Biochemist: A binder for this Thermaceae thioesterase superfamily protein must satisfy backbone hydrogen bonds along a strand, cover nonpolar side chains and accommodate nearby charges of both signs.

The target sequence: MVFPVSIPIWVRYSDLDTFAHVNNAVYLSYLEEARAAYYRALQSLEPGLPEFKTLVARSEVDYLRPILLGQRVEAHIRVTAVGNKSFRTAYAIHADGALAAKAQTVQVWMHKEESAQVPEVVRRAIRKLEVDPVEGL

The starting minibinder: GSDDSDYAFFESLVRRKGKKKPDKLIHALPADSGESLEAYAKYALESSLLINEDYLEVTATVDGKTVTLARESLQ

Computed backbone of the complex, before any changes:
């Protein structure tokens, strides 16, 4: 599976729990950073994209290896499926080149405080960015 | 939101095992990271090779400089 977008994650001392591992809940903030980078990458590829307003309806994280302070951490993100009003993203978080976590989230497209269809221009931008096939596109 | 996450972006081309055409990857570096694009590019290319055994070669051009890393060079 190819993840077309990646970003570094800067682990902070305040991210750690009492075991000196990144707290499990903090991983969700790393996923949010990855989503922000993905949306901006779409905006750079497709002029005229609307502002991305999404609501996360589901988050799933598999914690495979602890992440420690001082490691070089990178989040990789792709869109795996686009439905009518929602889309699914997959993530891989690597620490020092080894897989530390896998995750998935479901986002609902929002327009004026209500769920709405994912716009066609957004679907087009995702097709342009993604290397592997996206379900529903 | 916050002062939106300004990113510096660069692209890499990855040559994968069994693929004729290279694939495009996008690497994002937050503007406030304190790390240069050149330094991050070297790390990002190396990390790409380490985490996917099907990636044979990764190339990026950052600020007019081309960096290429091949899997065999990681030995």
């Amino acid at each position: 599976m190819v993840f077309p977008v990646s970003i570094p994650i800067w682990v902070r001392y305040s991210d750690l729990d009492t075991f000196a591992h990144v707290n499990n809940a903090v991983y969700l903030s790393y996923l949010e950073e990855a989503r922000a980078a993905y949306y901006r990458a779409l905006q750079s590829l497709e002029p005229g994209l609307p502002e991305f307003k999404t609501l996360v309806a589901r988050s799933e994280v598999d914690y495979l290896r602890p992440i420690l302070l001082g490691q070089r951490v990178e989040a990789h993100i792709r869109v795996t499926a686009v439905g009518n009003k929602s889309f699914r993203t997959a993530y891989a978080i690597h620490a020092d080149g080894a897989l530390a976590a896998k995750a998935q989230t479901v986002q609902v497209w929002m327009h004026k405080e209500e769920s709405a269809q994912v716009p066609e221009v957004v679907r087009r931008a995702i097709r342009k960015l993604e290397v592997d096939p996206v379900e529903g596109l | 939101g916050s002062d939106d996450s300004d990113y510096a972006f660069f692209e890499s081309l990855v040559r994968r095992k069994g693929k004729k055409k290279p694939d495009k990857l996008i690497h994002a570096l937050p503007a406030d990271s304190g790390e240069s694009l050149e330094a991050y590019a070297k790390y990002a290319l190396e990390s790409s090779l380490l985490i996917n055994e099907d990636y044979l070669e990764v190339t990026a051009t950052v600020d007019g400089k081309t960096v290429t890393l091949a899997r065999e060079s990681l030995q």

Structural biologist: All structures and binding effects here come from computation, without experimental testing. The binder's second strand pairs with target P4 and S6, while its helix lies near target R72 and E74. Each round mutates the template, the best binder so far.

Biochemist: What happens with D to S at positions 3 and 4, Y to R at 43 and L to E at 50?

Structural biologist: Only Y43 makes substantial contact, with target R72 and E74. The set is predicted to strengthen binding greatly and becomes the template. R43 stays against target R72, whose salt bridge switches from binder E35 to E50. That pairing may help, though the mutations share the credit.

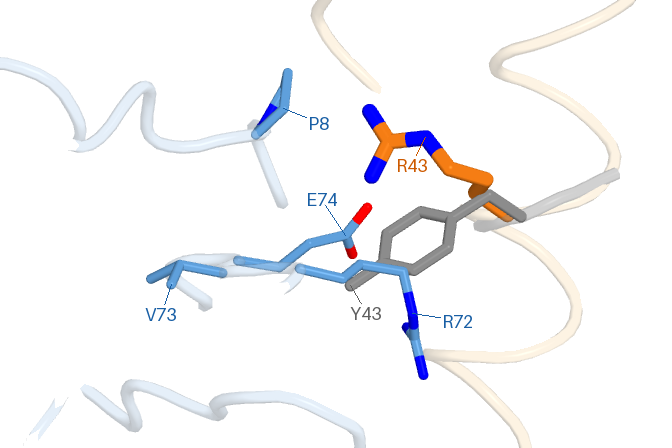
Y to R at position 43 near target R72 and E74, with the old side chain gray, the new orange and target residues blue. Here and below, any dashes link polar atoms that lie close in one sampled model; the text counts only contacts that most of the models share.

Biochemist: Next, R to E at position 16, E to K at 50 and I to T at 51?

Structural biologist: R16 touches target V2 and D132, E50 pairs with target R72, and I51 meets target H76 and H94. This is predicted to be very harmful. Both salt bridges vanish, and T51 keeps only H94. The reversed charges probably face like charges.

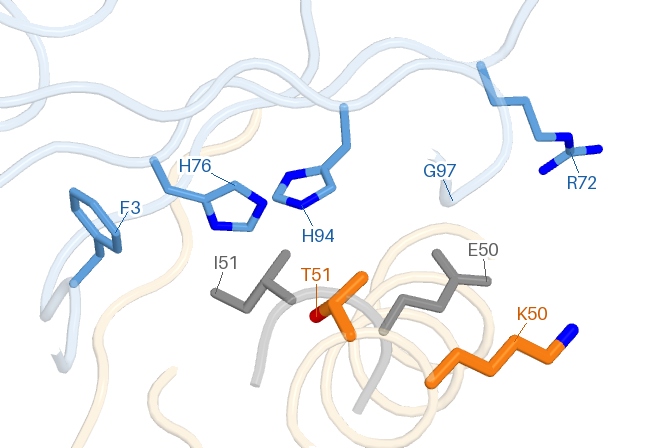
I to T at position 51 and E to K at 50, near target R72, H76 and H94.

Biochemist: And K to R at position 24, S to D at 48 and I to T at 51?

Structural biologist: K24 grazes target V131, S48 has no lasting partner, and I51 touches target H76 and H94. The trio is predicted to strengthen binding, so it carries forward. R24 lies against target L45 and hydrogen-bonds to the target's K128 backbone, plausibly anchoring the strand. T51, now against target H94 and G97, seems tolerable.

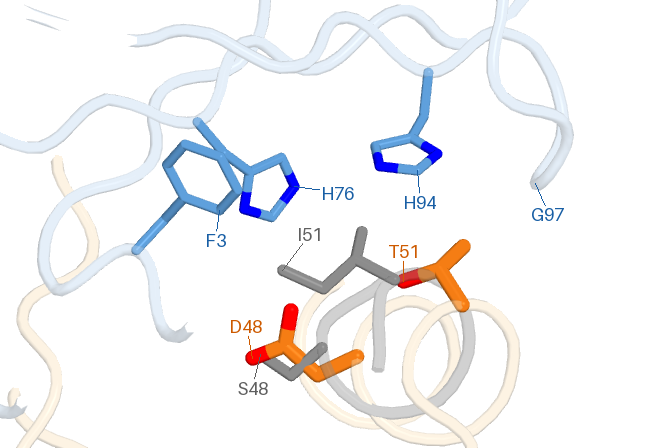
I to T at position 51 and S to D at 48, near target H76, H94 and G97.

Biochemist: What about R to K at position 16, D to L at 48 and D to N at 63?

Structural biologist: R16 rests on target V2, D48 brushes target H76, and D63 touches no target residue. These are predicted to weaken binding. K16 only skims V2, and binder R24 loses its hold, perhaps an indirect cost.

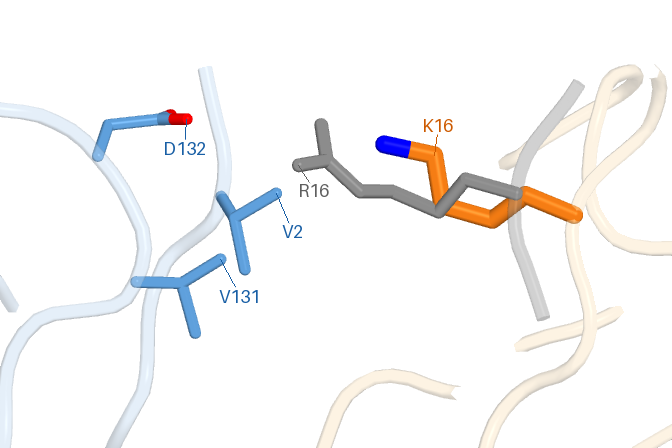
R to K at position 16, near target V2 and D132.

Biochemist: S to V at position 5, P to M at 30 and Y to L at 40?

Structural biologist: S5 skims target R40; P30 and Y40 cover target P8, with P30 also reaching target I7. The round is predicted to be very harmful. No reliable placement emerges, possibly because both rings around P8 are gone.

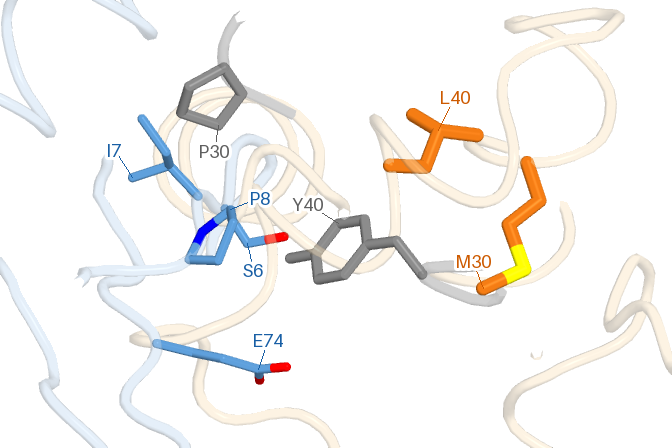
P to M at position 30 and Y to L at 40, overlaid on the earlier pose near target I7 and P8.

Biochemist: Suppose F to Y at position 9, R to Q at 16, D to Y at 23 and Y to F at 55?

Structural biologist: F9 meets target R40 and A41, R16 and marginally Y55 meet target V2, and D23 meets target V131. Together they are predicted to weaken binding sharply. Y9 adds a hydrogen bond to the target's A37 backbone and Y23 reaches V2, but binder R24 and I26 leave target L45, which may outweigh those gains.

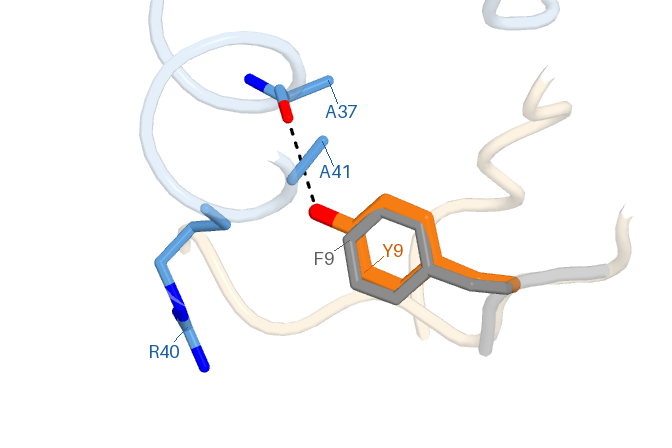
F to Y at position 9, near target A37, R40 and A41.

Biochemist: How about S to N at position 2, F to V at 9 and A to K at 44?

Structural biologist: S2 is free of the target, F9 covers target R40 and A41, and A44 just reaches target E74. The combination is predicted to be helpful, giving a new template. K44 forms a salt bridge with E74. V9 keeps R40, and binder Y7 gains a backbone hydrogen bond there. Charge pairing and reduced bulk could both contribute.

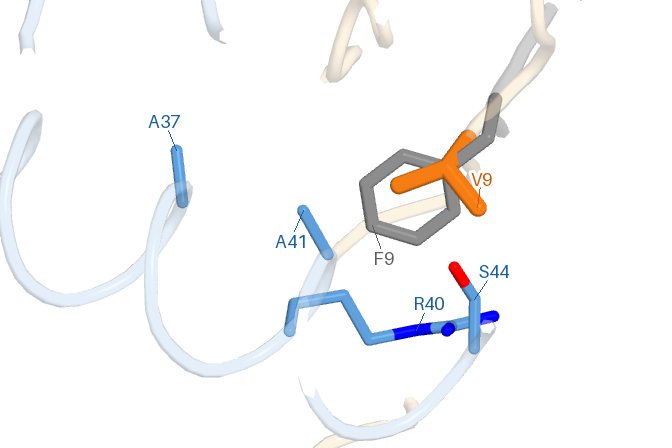
F to V at position 9, near target R40 and A41.

Biochemist: Now S to T at position 4, D to I at 23, L to W at 25 and A to T at 28?

Structural biologist: S4 has a backbone hydrogen bond with target R40. D23 touches target V131, L25 target P4, and A28 target S6, I7 and A37. This is predicted to weaken binding severely. The docking becomes uncertain; added bulk may disturb strand pairing.

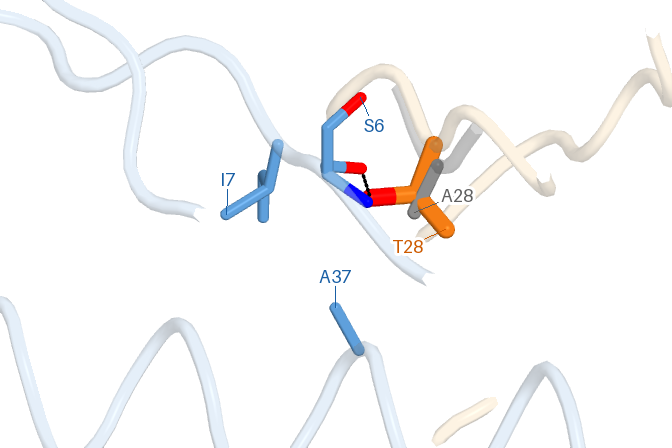
A to T at position 28, near target S6, I7 and A37.

Biochemist: S to P at position 4, Y to F at 40, R to S at 43 and K to H at 44?

Structural biologist: Their present target partners are R40, P8, R72 (faintly) and E74, respectively. The set is predicted to be very harmful, leaving no trustworthy arrangement. Proline restricts the backbone and histidine is mostly neutral, so the R40 bond and E74 salt bridge could both suffer.

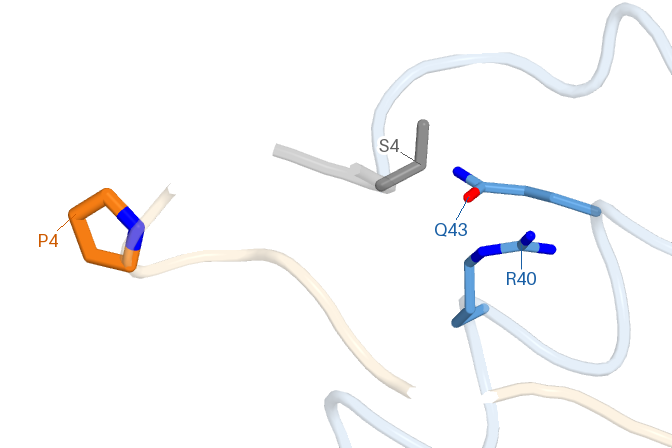
S to P at position 4, overlaid on the earlier pose near target R40 and Q43.

Biochemist: What of V to F at position 9, R to K at 24, R to Y at 43 and K to A at 44?

Structural biologist: V9 touches target R40, R24 holds target L45 and K128, R43 grazes target R72, and K44 pairs with target E74. These reversions are predicted to weaken binding greatly. The restored rings regain contacts, but apparently cannot offset losing R24's anchor and K44's salt bridge.

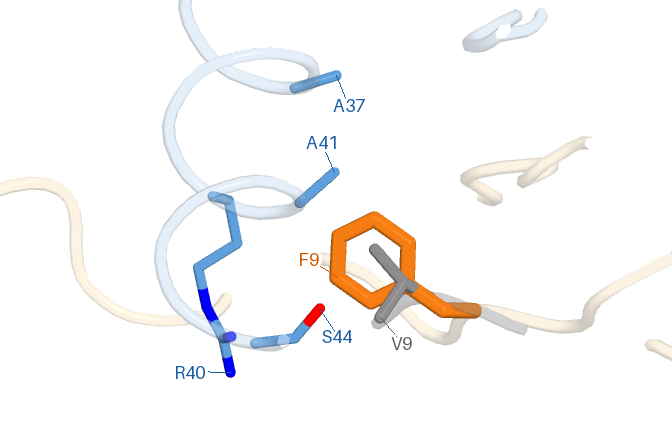
V to F at position 9, near target R40 and A41.

Biochemist: Then Y to E at position 7, H to Y at 27 and A to M at 28?

Structural biologist: Y7 spans target I7, E33, A36 and R40; H27 and A28 hydrogen-bond to target S6. The mutations are predicted to be very harmful, and placement is doubtful. Swapping a broad ring for an acid near target E33 is one plausible cause.

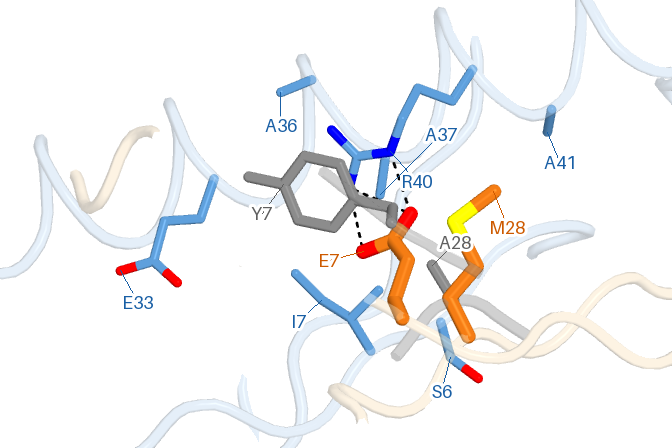
A to M at position 28 and Y to E at 7, near target I7, E33 and R40.

Biochemist: D to A at position 23, L to M at 25 and R to Q at 43?

Structural biologist: They currently touch target V131, P4 and, lightly, R72. This round is predicted to weaken binding. Those contacts persist and M25 adds target V2, so the contacts offer no explanation.

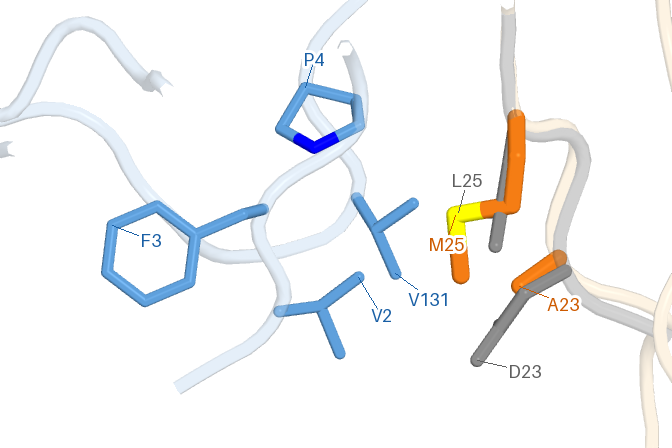
L to M at position 25 and D to A at 23, near target V2, P4 and V131.

Biochemist: And D to Y at position 23, A to E at 28, K to S at 44 and V to I at 62?

Structural biologist: D23 meets target V131, A28 nestles against target I7 and A37, K44 pairs with target E74, and V62 has no target partner. The result is predicted to be very harmful. No dependable complex appears, perhaps because a charge enters a nonpolar spot while a salt bridge disappears.

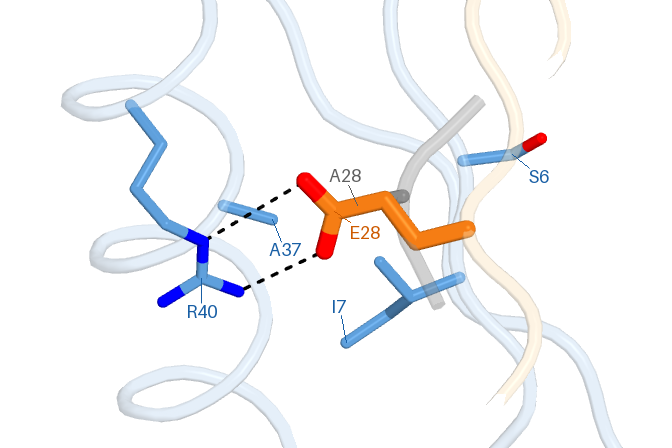
A to E at position 28, near target I7 and A37.

Biochemist: Consider S to W at position 4, I to N at 26 and A to I at 28.

Structural biologist: S4 bonds to target R40, I26 covers target A41, L45 and L129, and A28 touches target I7 and A37. These are predicted to weaken binding. Strand pairing survives and W4 and I28 add contacts, but polar N26 abandons both leucines, probably a costly loss.

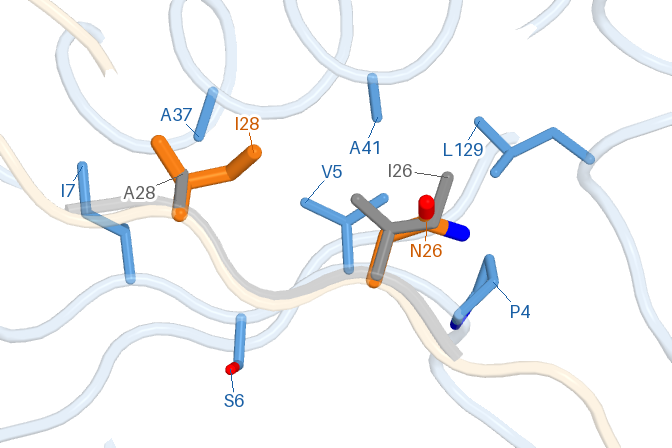
I to N at position 26 and A to I at 28, near target I7, A41 and L129.

Biochemist: A to L at position 28, P to L at 30 and K to H at 44?

Structural biologist: A28 and P30 both touch target I7, P30 also covers target P8, and K44 engages target E74. The group is predicted to weaken binding drastically. Its position is unresolved; crowding and a lost charge pair are possible reasons.

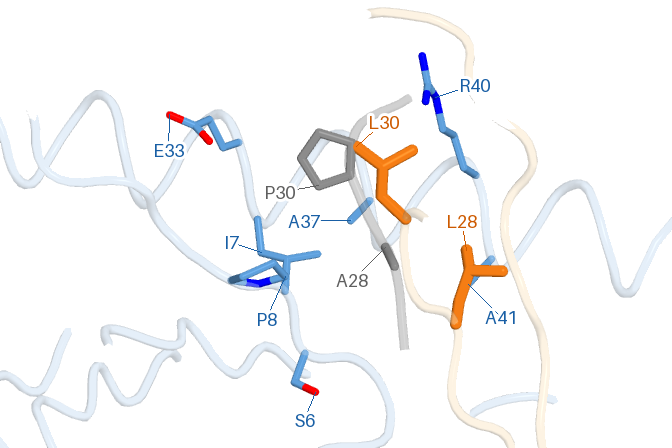
A to L at position 28 and P to L at 30, near target I7, P8 and A37.

Biochemist: What follows from S to V at position 4, A to L at 28 and R to Y at 43?

Structural biologist: S4 bonds to target R40, A28 meets target I7 and A37, and R43 brushes target R72. This is predicted to be harmful. Y43 hydrogen-bonds to R72, and L28 stays paired while reaching R40. However, binder positions 4, 7 and 9 lose interactions with R40, suggesting leucine displaces them.

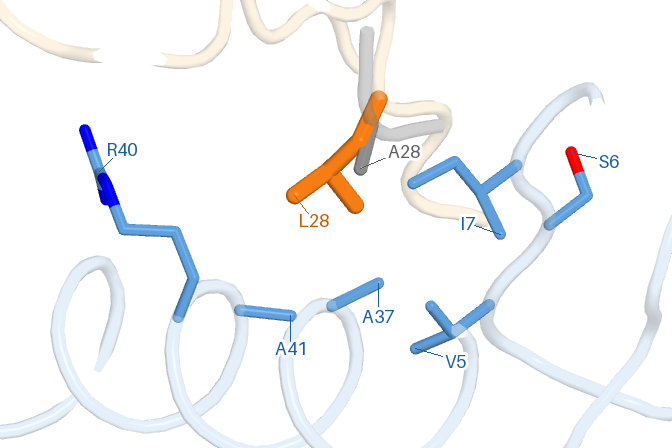
A to L at position 28, near target I7, A37 and R40.

Biochemist: Which design leads overall?

Structural biologist: The template from round seven, carrying the mutations of rounds one, three and seven. It is predicted to bind far more strongly than the start, with a confidently modelled interface.

Its sequence: GNSSSDYAVFESLVRRKGKKKPDRLIHALPADSGESLEAYAKRKLESDLETNEDYLEVTATVDGKTVTLARESLQ

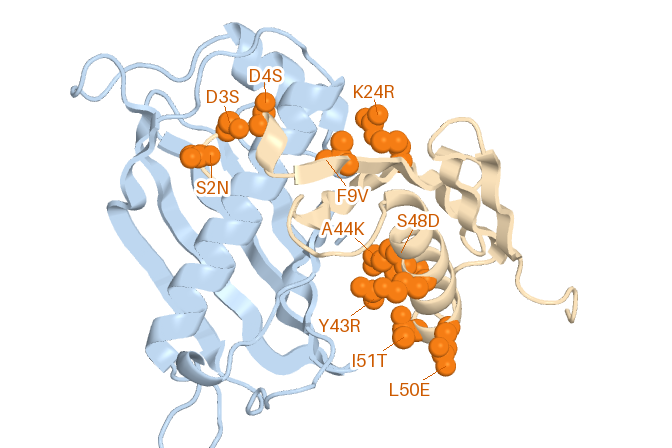
The final complex, with the target pale blue, the binder pale orange and side chains differing from the start as orange spheres.

Biochemist: So what does this target want?

Structural biologist: The predictions favor a strand pairing with target P4 and S6, with nonpolar I26 against target L45 and L129 and small A28 against target I7 and A37. Binder P30 and Y40 cover target P8, while binder S4, aromatic Y7 and compact V9 meet target R40. Binder R24 reaches the target's K128 backbone, and positive K44 complements target E74, although binder D48 leaves a like charge nearby.

No mutation appears alone, so individual preferences remain inferences. The predictions argue against enlarging or charging binder position 28, making 26 polar, removing the rings at 7, 30 and 40, reversing the charges at 16 and 50, or giving up R24 and K44.